# Mutating a nanobody against a Geoalkalibacter nucleotidyltransferase domain-containing protein

Target sequence: MKPILERSRPSVSVVDFSREQLMARLRALLGGEILVSAWLIGSCARGDAKPWSDIDLILVRETDLPFVERPRLFPCLDEMGVPVDLLVYTPEEFSALENHPTSFWRQAQKERLRLI

Starting nanobody, numbered sequentially along the chain: QVQLQESGGGLVQAGGSLRLSCAVSGSLFNIILMGWYRQAPGKQREFVASIASNGKTTYRDSVKGRFTISRDNAKNTVYLQMNSLKPEDTAVYYCNAVQLIDEELLGLGDYWGQGTQVTVSS

Computed backbone of the complex, before any changes:
Amino acid sequence: MKPILERSRPSVSVVDFSREQLMARLRALLGGEILVSAWLIGSCARGDAKPWSDIDLILVRETDLPFVERPRLFPCLDEMGVPVDLLVYTPEEFSALENHPTSFWRQAQKERLRLI
Amino acid sequence: QVQLQESGGGLVQAGGSLRLSCAVSGSLFNIILMGWYRQAPGKQREFVASIASNGKTTYRDSVKGRFTISRDNAKNTVYLQMNSLKPEDTAVYYCNAVQLIDEELLGLGDYWGQGTQVTVSS
């Protein structure tokens, strides 16, 4: 029997899917987009997601939009039914971050799973 | 706060050369990438060249071998040496800086200069 919390939440949760199912759905939604690459990161990539977890993605494409405006390029992801947090980088920014010393980026590098 | 000021644009005949400069001032913490973009009338702004803090350079295919980006850290200045110029290189050239402003969320701030005109006559 599922916990009462899951029965009382009508929206879709990441824990209602296997990781492979989430990745397949994401690939289908992103398949028509202009992307250099796409990556799943965070709790969904690690396999320790909670019912309230967001899907965390890194998307790489050329754009001249300011960083904070870039998620609007991907309205297709609203169809997931689960909140999706997007980090959209240009290929040049992504390459620069690969060489950045932050521990957060290094953790993302270890855990990320390629979607595109 | 990062301020960028471009210079070095102008009119040149095809086959000629120009060197663009971008003076960088302000809060220079965690500037991870500097670069040049260009925009011709009626077209979208397009990437030209970049240089990362570790010195790695990247170029648009159409300018490889003709353009060279470089950095003088002592002067906080980024250069774009443009050789073998073609009429299709005519555009306003913009300097760009990317700052890592939120290390936990990997948030970026981006800054742009006002642009400098490059015109290549045939």
């Amino acid at each position: 029997m599922k916990p009462i919390l899951e029965r009382s939440r009508p929206s879709v949760s990441v824990v209602d899917f296997s990781r492979e199912q989430l990745m397949a759905r994401l690939r289908a939604l992103l398949g028509g987009e202009i992307l250099v690459s796409a990556w799943l990161i965070g709790s969904c990539a690690r396999g320790d997601a909670k019912p309230w977890s967001d899907i965390d993605l890194i998307l790489v494409r050329e754009t001249d939009l300011p960083f904070v405006e870039r998620p609007r390029l991907f309205p297709c992801l609203d169809e997931m039914g689960v909140p999706v947090d997007l980090l959209v980088y240009t290929p040049e920014e992504f390459s620069a971050l690969e060489n950045h010393p932050t521990s957060f980026w290094r953790q993302a590098q270890k855990e990320r799973l390629r979607l595109i | 706060q990062v301020q960028l000021q471009e210079s070095g644009g102008g009119l040149v005949q095809a086959g000629g050369s120009l060197r663009l400069s971008c003076a960088v001032s302000g809060s220079l913490f965690n500037i991870i990438l500097m670069g040049w973009y260009r925009q011709a009338p009626g077209k979208q702004r397009e990437f030209v060249a970049s240089i990362a803090s570790n010195g790695k350079t990247t170029y648009r295919d159409s300018v490889k071998g003709r353009f060279t980006i470089s950095r003088d850290n002592a002067k906080n200045t980024v250069y774009l040496q443009m050789n073998s110029l073609k009429p299709e290189d005519t555009a306003v050239y913009y300097c760009n800086a990317v700052q890592l402003i939120d290390e936990e969320l990997l948030g970026l701030g981006d800054y742009w200069g006002q642009g400098t005109q490059v015109t290549v006559s045939s």

All structures and binding effects described here were computed, and none were measured.

## L106G/D110P

In the nanobody's CDR3, Leu106 packed against target Phe104 and Trp105 and made a backbone hydrogen bond to Tyr89, while Asp110 hydrogen-bonded to the backbone of target Phe67. Predicted binding of the double mutant was greatly reduced, and no reliable pose emerged. Both mutations change backbone flexibility, and this mutant could not separate their effects.

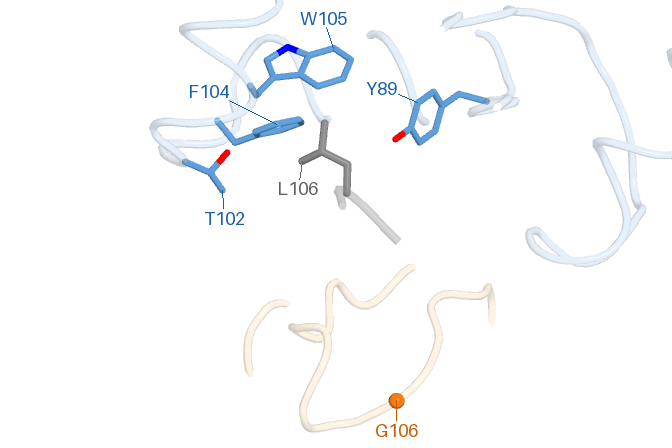
L106G overlaid on the starting pose near target Tyr89, Phe104 and Trp105, with the old side chain gray, the new one orange and target residues blue. Throughout, dashed lines are the polar contacts of just the one model drawn; the discussion ignores those that don't recur across predictions.

## L100Q/E103L

CDR3 residues Leu100 and Glu103 rested against target His100 and Thr102, respectively. This mutant underperformed badly in silico and could not be placed with confidence. Reversing the polarity at both positions may have spoiled the loop's fit.

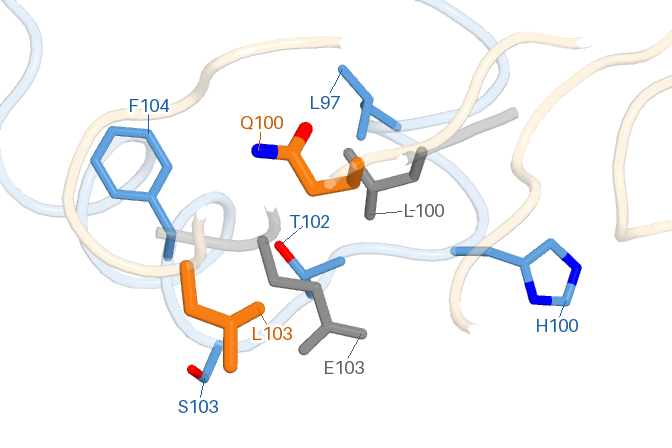
L100Q/E103L beside target Leu97, His100 and Thr102.

## D110N

This mutation neutralized Asp110, the nanobody residue bonded to the target's Phe67 backbone. It was expected to enhance affinity, and the mutant became the current lead. Asn110 kept that bond and added hydrogen bonds to target Arg70 and Glu93. Framework Arg45 formed a salt bridge with target Asp64, and framework Trp112 packed against the same residue, although CDR1 Ile32 lost target Ala96. An amide probably suited this spot because it can donate hydrogen bonds and puts no negative charge beside Glu93.

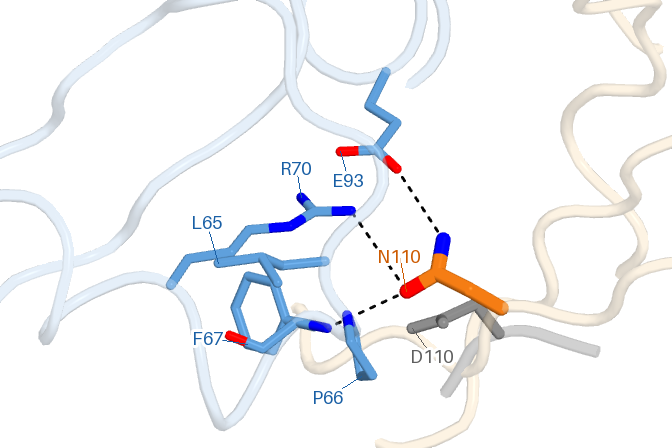
D110N with target Phe67, Arg70 and Glu93.

## L100Q

Nanobody Leu100, which lay against target His100, was now mutated alone. Predicted binding was reduced relative to the current lead. Gln100 lost the histidine and only grazed target Leu97 and Thr102, while nanobody Leu106 picked up target Leu87. Leucine's compact, nonpolar shape seemed the better match for the ring.

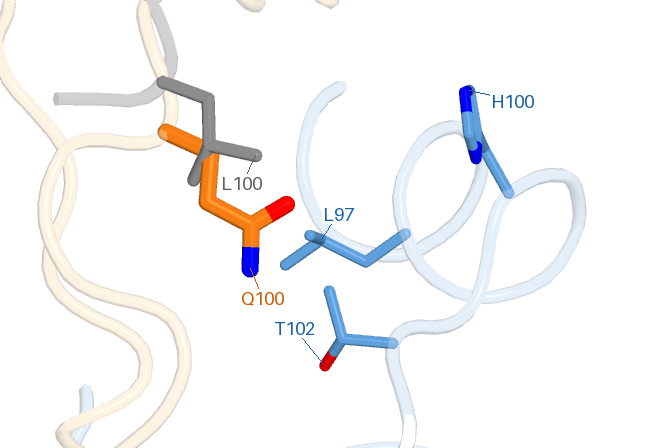
L100Q near target Leu97, His100 and Thr102.

## E103P/L106D

In CDR3, Glu103 leaned on target Thr102, and Leu106 contacted target Tyr89, Phe104 and Trp105. The pair was expected to reduce affinity sharply. Pro103 only brushed the target. Asp106 kept the backbone bond to Tyr89, packed against Leu97 and Phe104 and hydrogen-bonded to Thr102, but lost Trp105. Burying a carboxylate among hydrophobic residues may have cost more than the new bond repaid, or proline may have strained the loop.

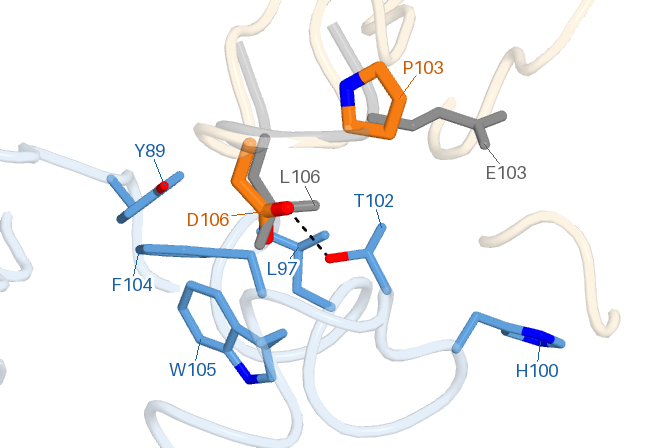
E103P/L106D with target Tyr89, Thr102, Phe104 and Trp105.

## L108R

CDR3 Leu108 nestled against target Phe67, Tyr89 and Glu93. With arginine there, predicted binding fell steeply and no dependable pose remained. Despite the nearby glutamate, a long, charged side chain probably fitted poorly against the two aromatic rings.

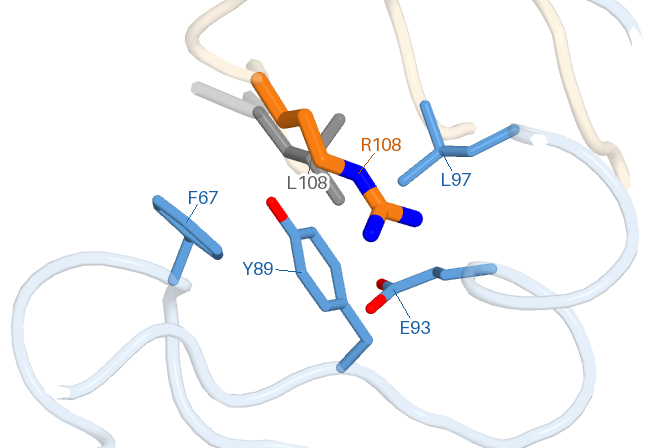
L108R overlaid on the current lead's pose, with target Phe67, Tyr89 and Glu93.

## I32W

Ile32 in CDR1 packed against target Leu97. The tryptophan mutant underperformed by a wide margin in silico, with no convincing pose. The indole was probably too bulky for the space beside this target helix.

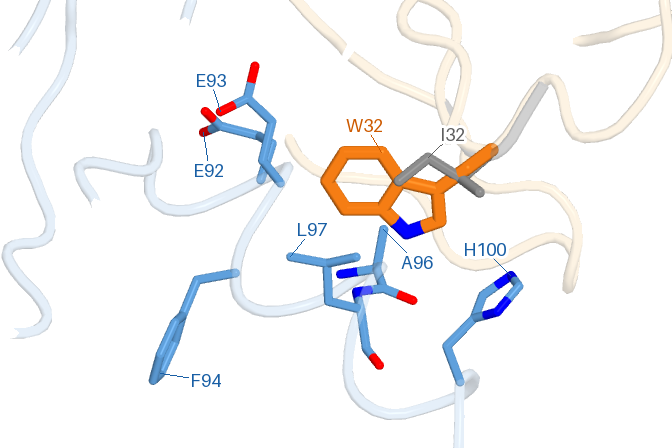
I32W overlaid on the current lead's pose, near target Ala96, Leu97 and His100.

## L108A

Alanine shortened nanobody Leu108, the residue lying against target Phe67, Tyr89 and Glu93. A large loss of affinity was predicted, and the binding mode became uncertain. Taken with the arginine mutant, this suggested that the site needs a hydrophobic side chain large enough to fill it.

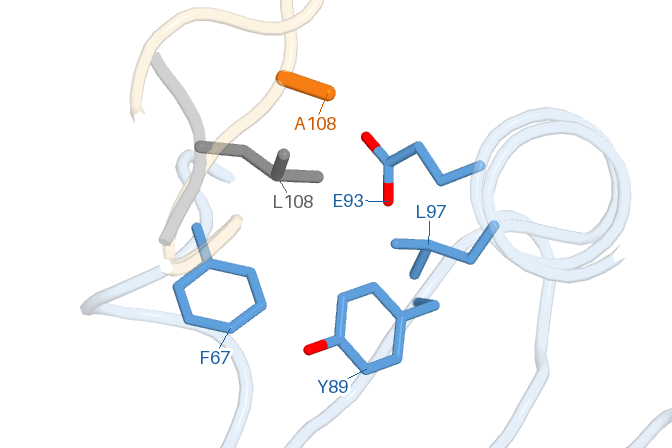
L108A with target Phe67, Tyr89 and Glu93.

## S50Q/L105P

CDR2 Ser50 just reached target Glu92, and CDR3 Leu105 lightly touched target Leu87 and Tyr89. Predicted binding was much reduced, without a trustworthy pose. Such faint contacts did not explain the loss, though glutamine could have crowded the interface or proline could have bent CDR3.

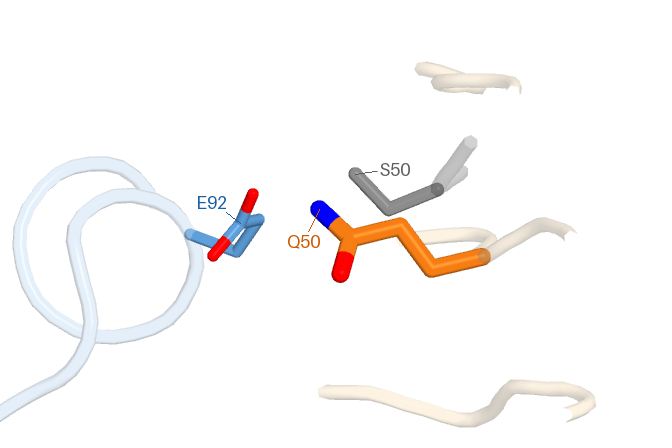
S50Q beside target Glu92.

## L33F

Leu33 in CDR1 sat against target Glu92 and Glu93. Phenylalanine was expected to reduce affinity severely, and the complex could not be modelled confidently. As at nanobody position 32, there appeared to be little room for an aromatic ring against the helix.

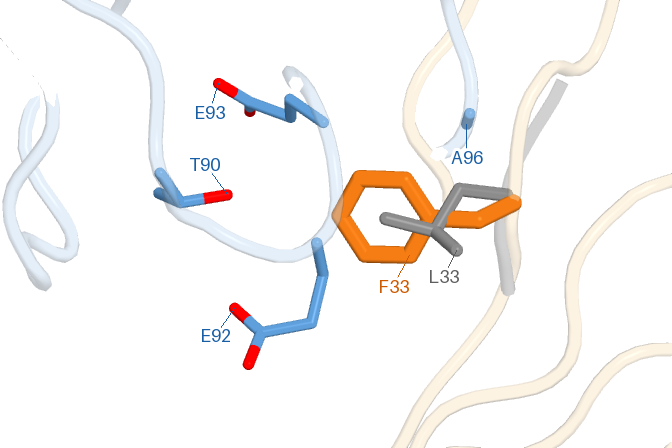
L33F overlaid on the current lead's pose, with target Glu92, Glu93 and Ala96.

## L100F/G107A

In CDR3, Leu100 contacted target His100, and Gly107 skimmed target Phe67. This mutant fell far short of the current lead in silico. Phe100 packed against Leu97 and Thr102 instead, and Ala107 against Phe67, but the pose shifted. Nanobody Ile32 traded target Leu97 for Ala96, and Leu33 traded Glu92 and Glu93 for Ser95. Extra bulk at either mutated position may have pushed CDR1 out of register.

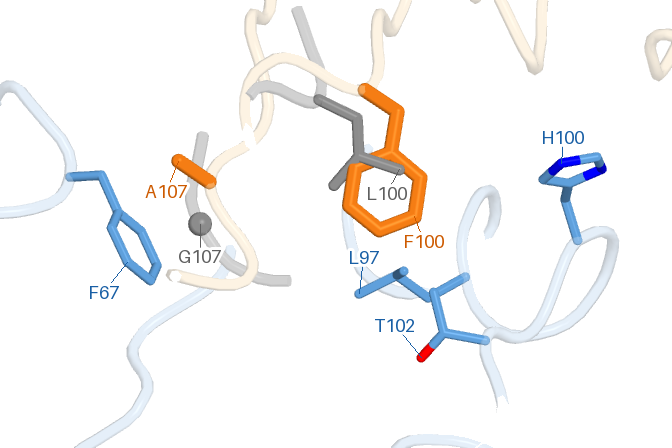
L100F/G107A with target Phe67, Leu97, His100 and Thr102.

## N110P

Nanobody Asn110 hydrogen-bonded to target Arg70, Glu93 and the Phe67 backbone. Proline greatly reduced predicted binding and left no credible pose. It lacks a polar side chain to make those bonds and also constrains the backbone, which could account for the L106G/D110P result too.

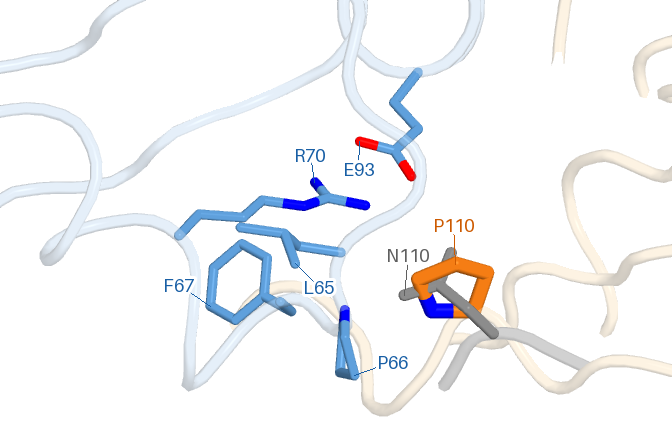
N110P with target Phe67, Arg70 and Glu93.

## A52V/E104Q

CDR2 Ala52 made glancing contact with target Ala96, as did CDR3 Glu104 with target Phe104. The mutant underperformed in silico. Val52 packed against Ala96 and Gln104 stayed peripheral, but nanobody Arg45 lost its salt bridge and Asn110 lost its bonds to Phe67 and Glu93. Tighter local packing may have come at the expense of these distant contacts, although neither mutation was isolated.

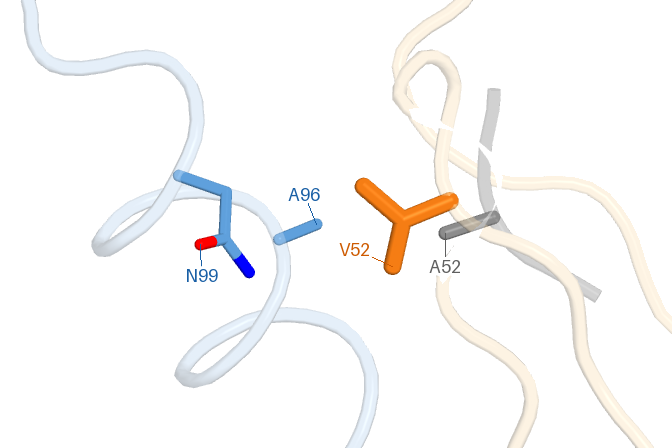
A52V near target Ala96 and Asn99.

## T58S/L106G

CDR2 Thr58 packed against target Glu92, while CDR3 Leu106 lay on target Phe104 and Trp105 and bonded through its backbone to Tyr89. Predicted binding was improved, and the current lead now carried both mutations along with D110N. Ser58 only grazed Glu92, and Gly106 kept just the backbone bond. The contacts did not explain the gain, but they showed that the leucine side chain was dispensable in this setting.

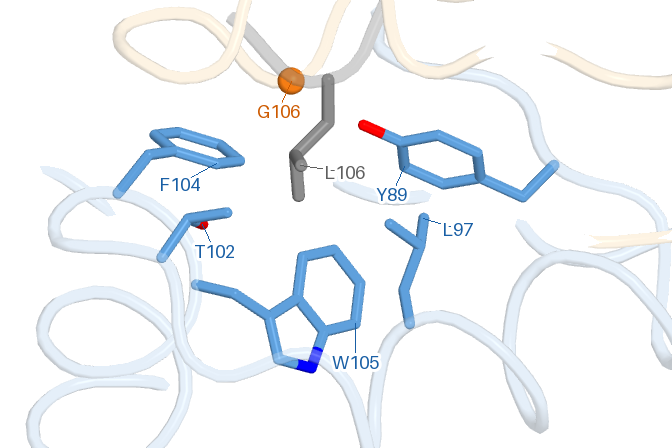
L106G with target Tyr89, Phe104 and Trp105.

## A52M

Methionine replaced nanobody Ala52, which had scarcely reached target Ala96. The mutation was expected to reduce affinity. Met52 packed against target Ser95, Ala96 and Asn99, yet framework Arg45 lost its salt bridge to target Asp64 and Trp112 lost its packing there. The valine-containing mutant had broken the same salt bridge, so bulk at position 52 may lever the far edge of the interface away.

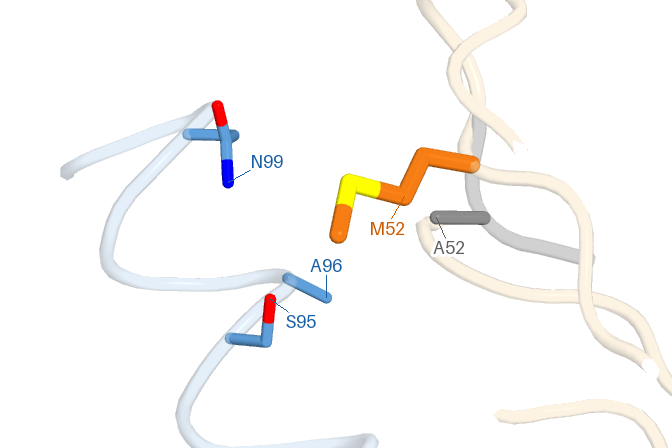
A52M with target Ser95, Ala96 and Asn99.

## N54D/L105R

CDR2 Asn54 lay at the edge of contact with target Asn99, and CDR3 Leu105 brushed target Leu87, Tyr89 and Phe104. This mutant outperformed the current lead in silico and replaced it. Asp54 hydrogen-bonded to Asn99, while Arg105 kept the same faint contacts as leucine. A carboxylate accepting a bond from the target's amide is a plausible source of the gain, but the two mutations were not tested separately.

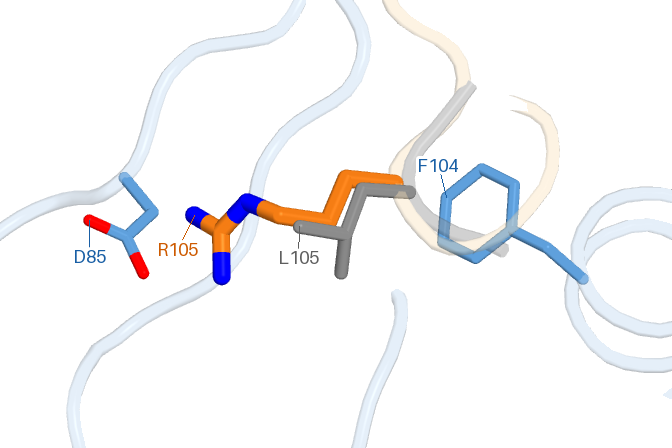
L105R near target Asp85 and Phe104.

## What this target wants from a binder

The best design carried N54D/T58S/L105R/L106G/D110N. It had a confidently modelled interface and far better predicted binding than the starting nanobody.

Its sequence: QVQLQESGGGLVQAGGSLRLSCAVSGSLFNIILMGWYRQAPGKQREFVASIASDGKTSYRDSVKGRFTISRDNAKNTVYLQMNSLKPEDTAVYYCNAVQLIDEERGGLGNYWGQGTQVTVSS

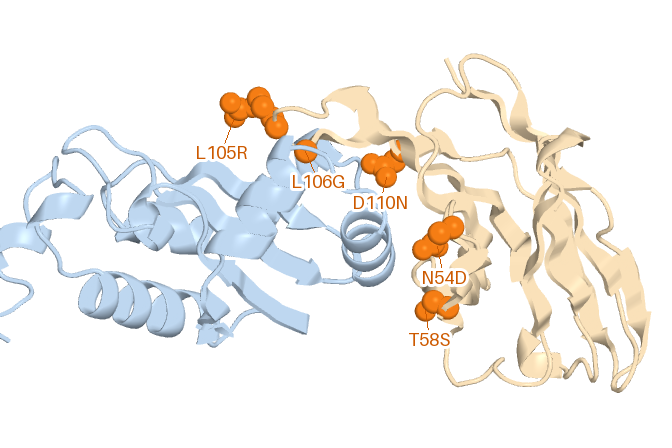
The final complex, with the target pale blue, the nanobody pale orange and the mutated side chains as orange spheres.

The predictions favored medium-sized aliphatic side chains at the center of the nanobody's interface: Leu108 against target Phe67 and Tyr89, and Ile32 and Leu33 along the target helix bearing Glu92, Glu93 and Leu97. Leucine also fared best at nanobody position 100, although it was not a prominent contact in the final model.

Around that center, the models favored well-matched polar groups. The clearest was the neutral amide of nanobody Asn110, bonded in the final design to target Glu93 and the Phe67 backbone. Nanobody Asp54, Lys56 and Arg45 paired with target Asn99, Ser95 and Asp64, respectively. Nanobody Glu103 and Gly106 made backbone bonds to target Thr102 and Tyr89, and position 106 needed no side chain to do so.

The predictions argued against aromatic rings at nanobody positions 32 and 33, arginine or alanine at 108, proline at 110 and added bulk at 52. Every mutant with a new CDR3 proline fared poorly, though only the one at 110 was tested alone. Extra local contacts did not pay off when they came with the loss of established ones elsewhere.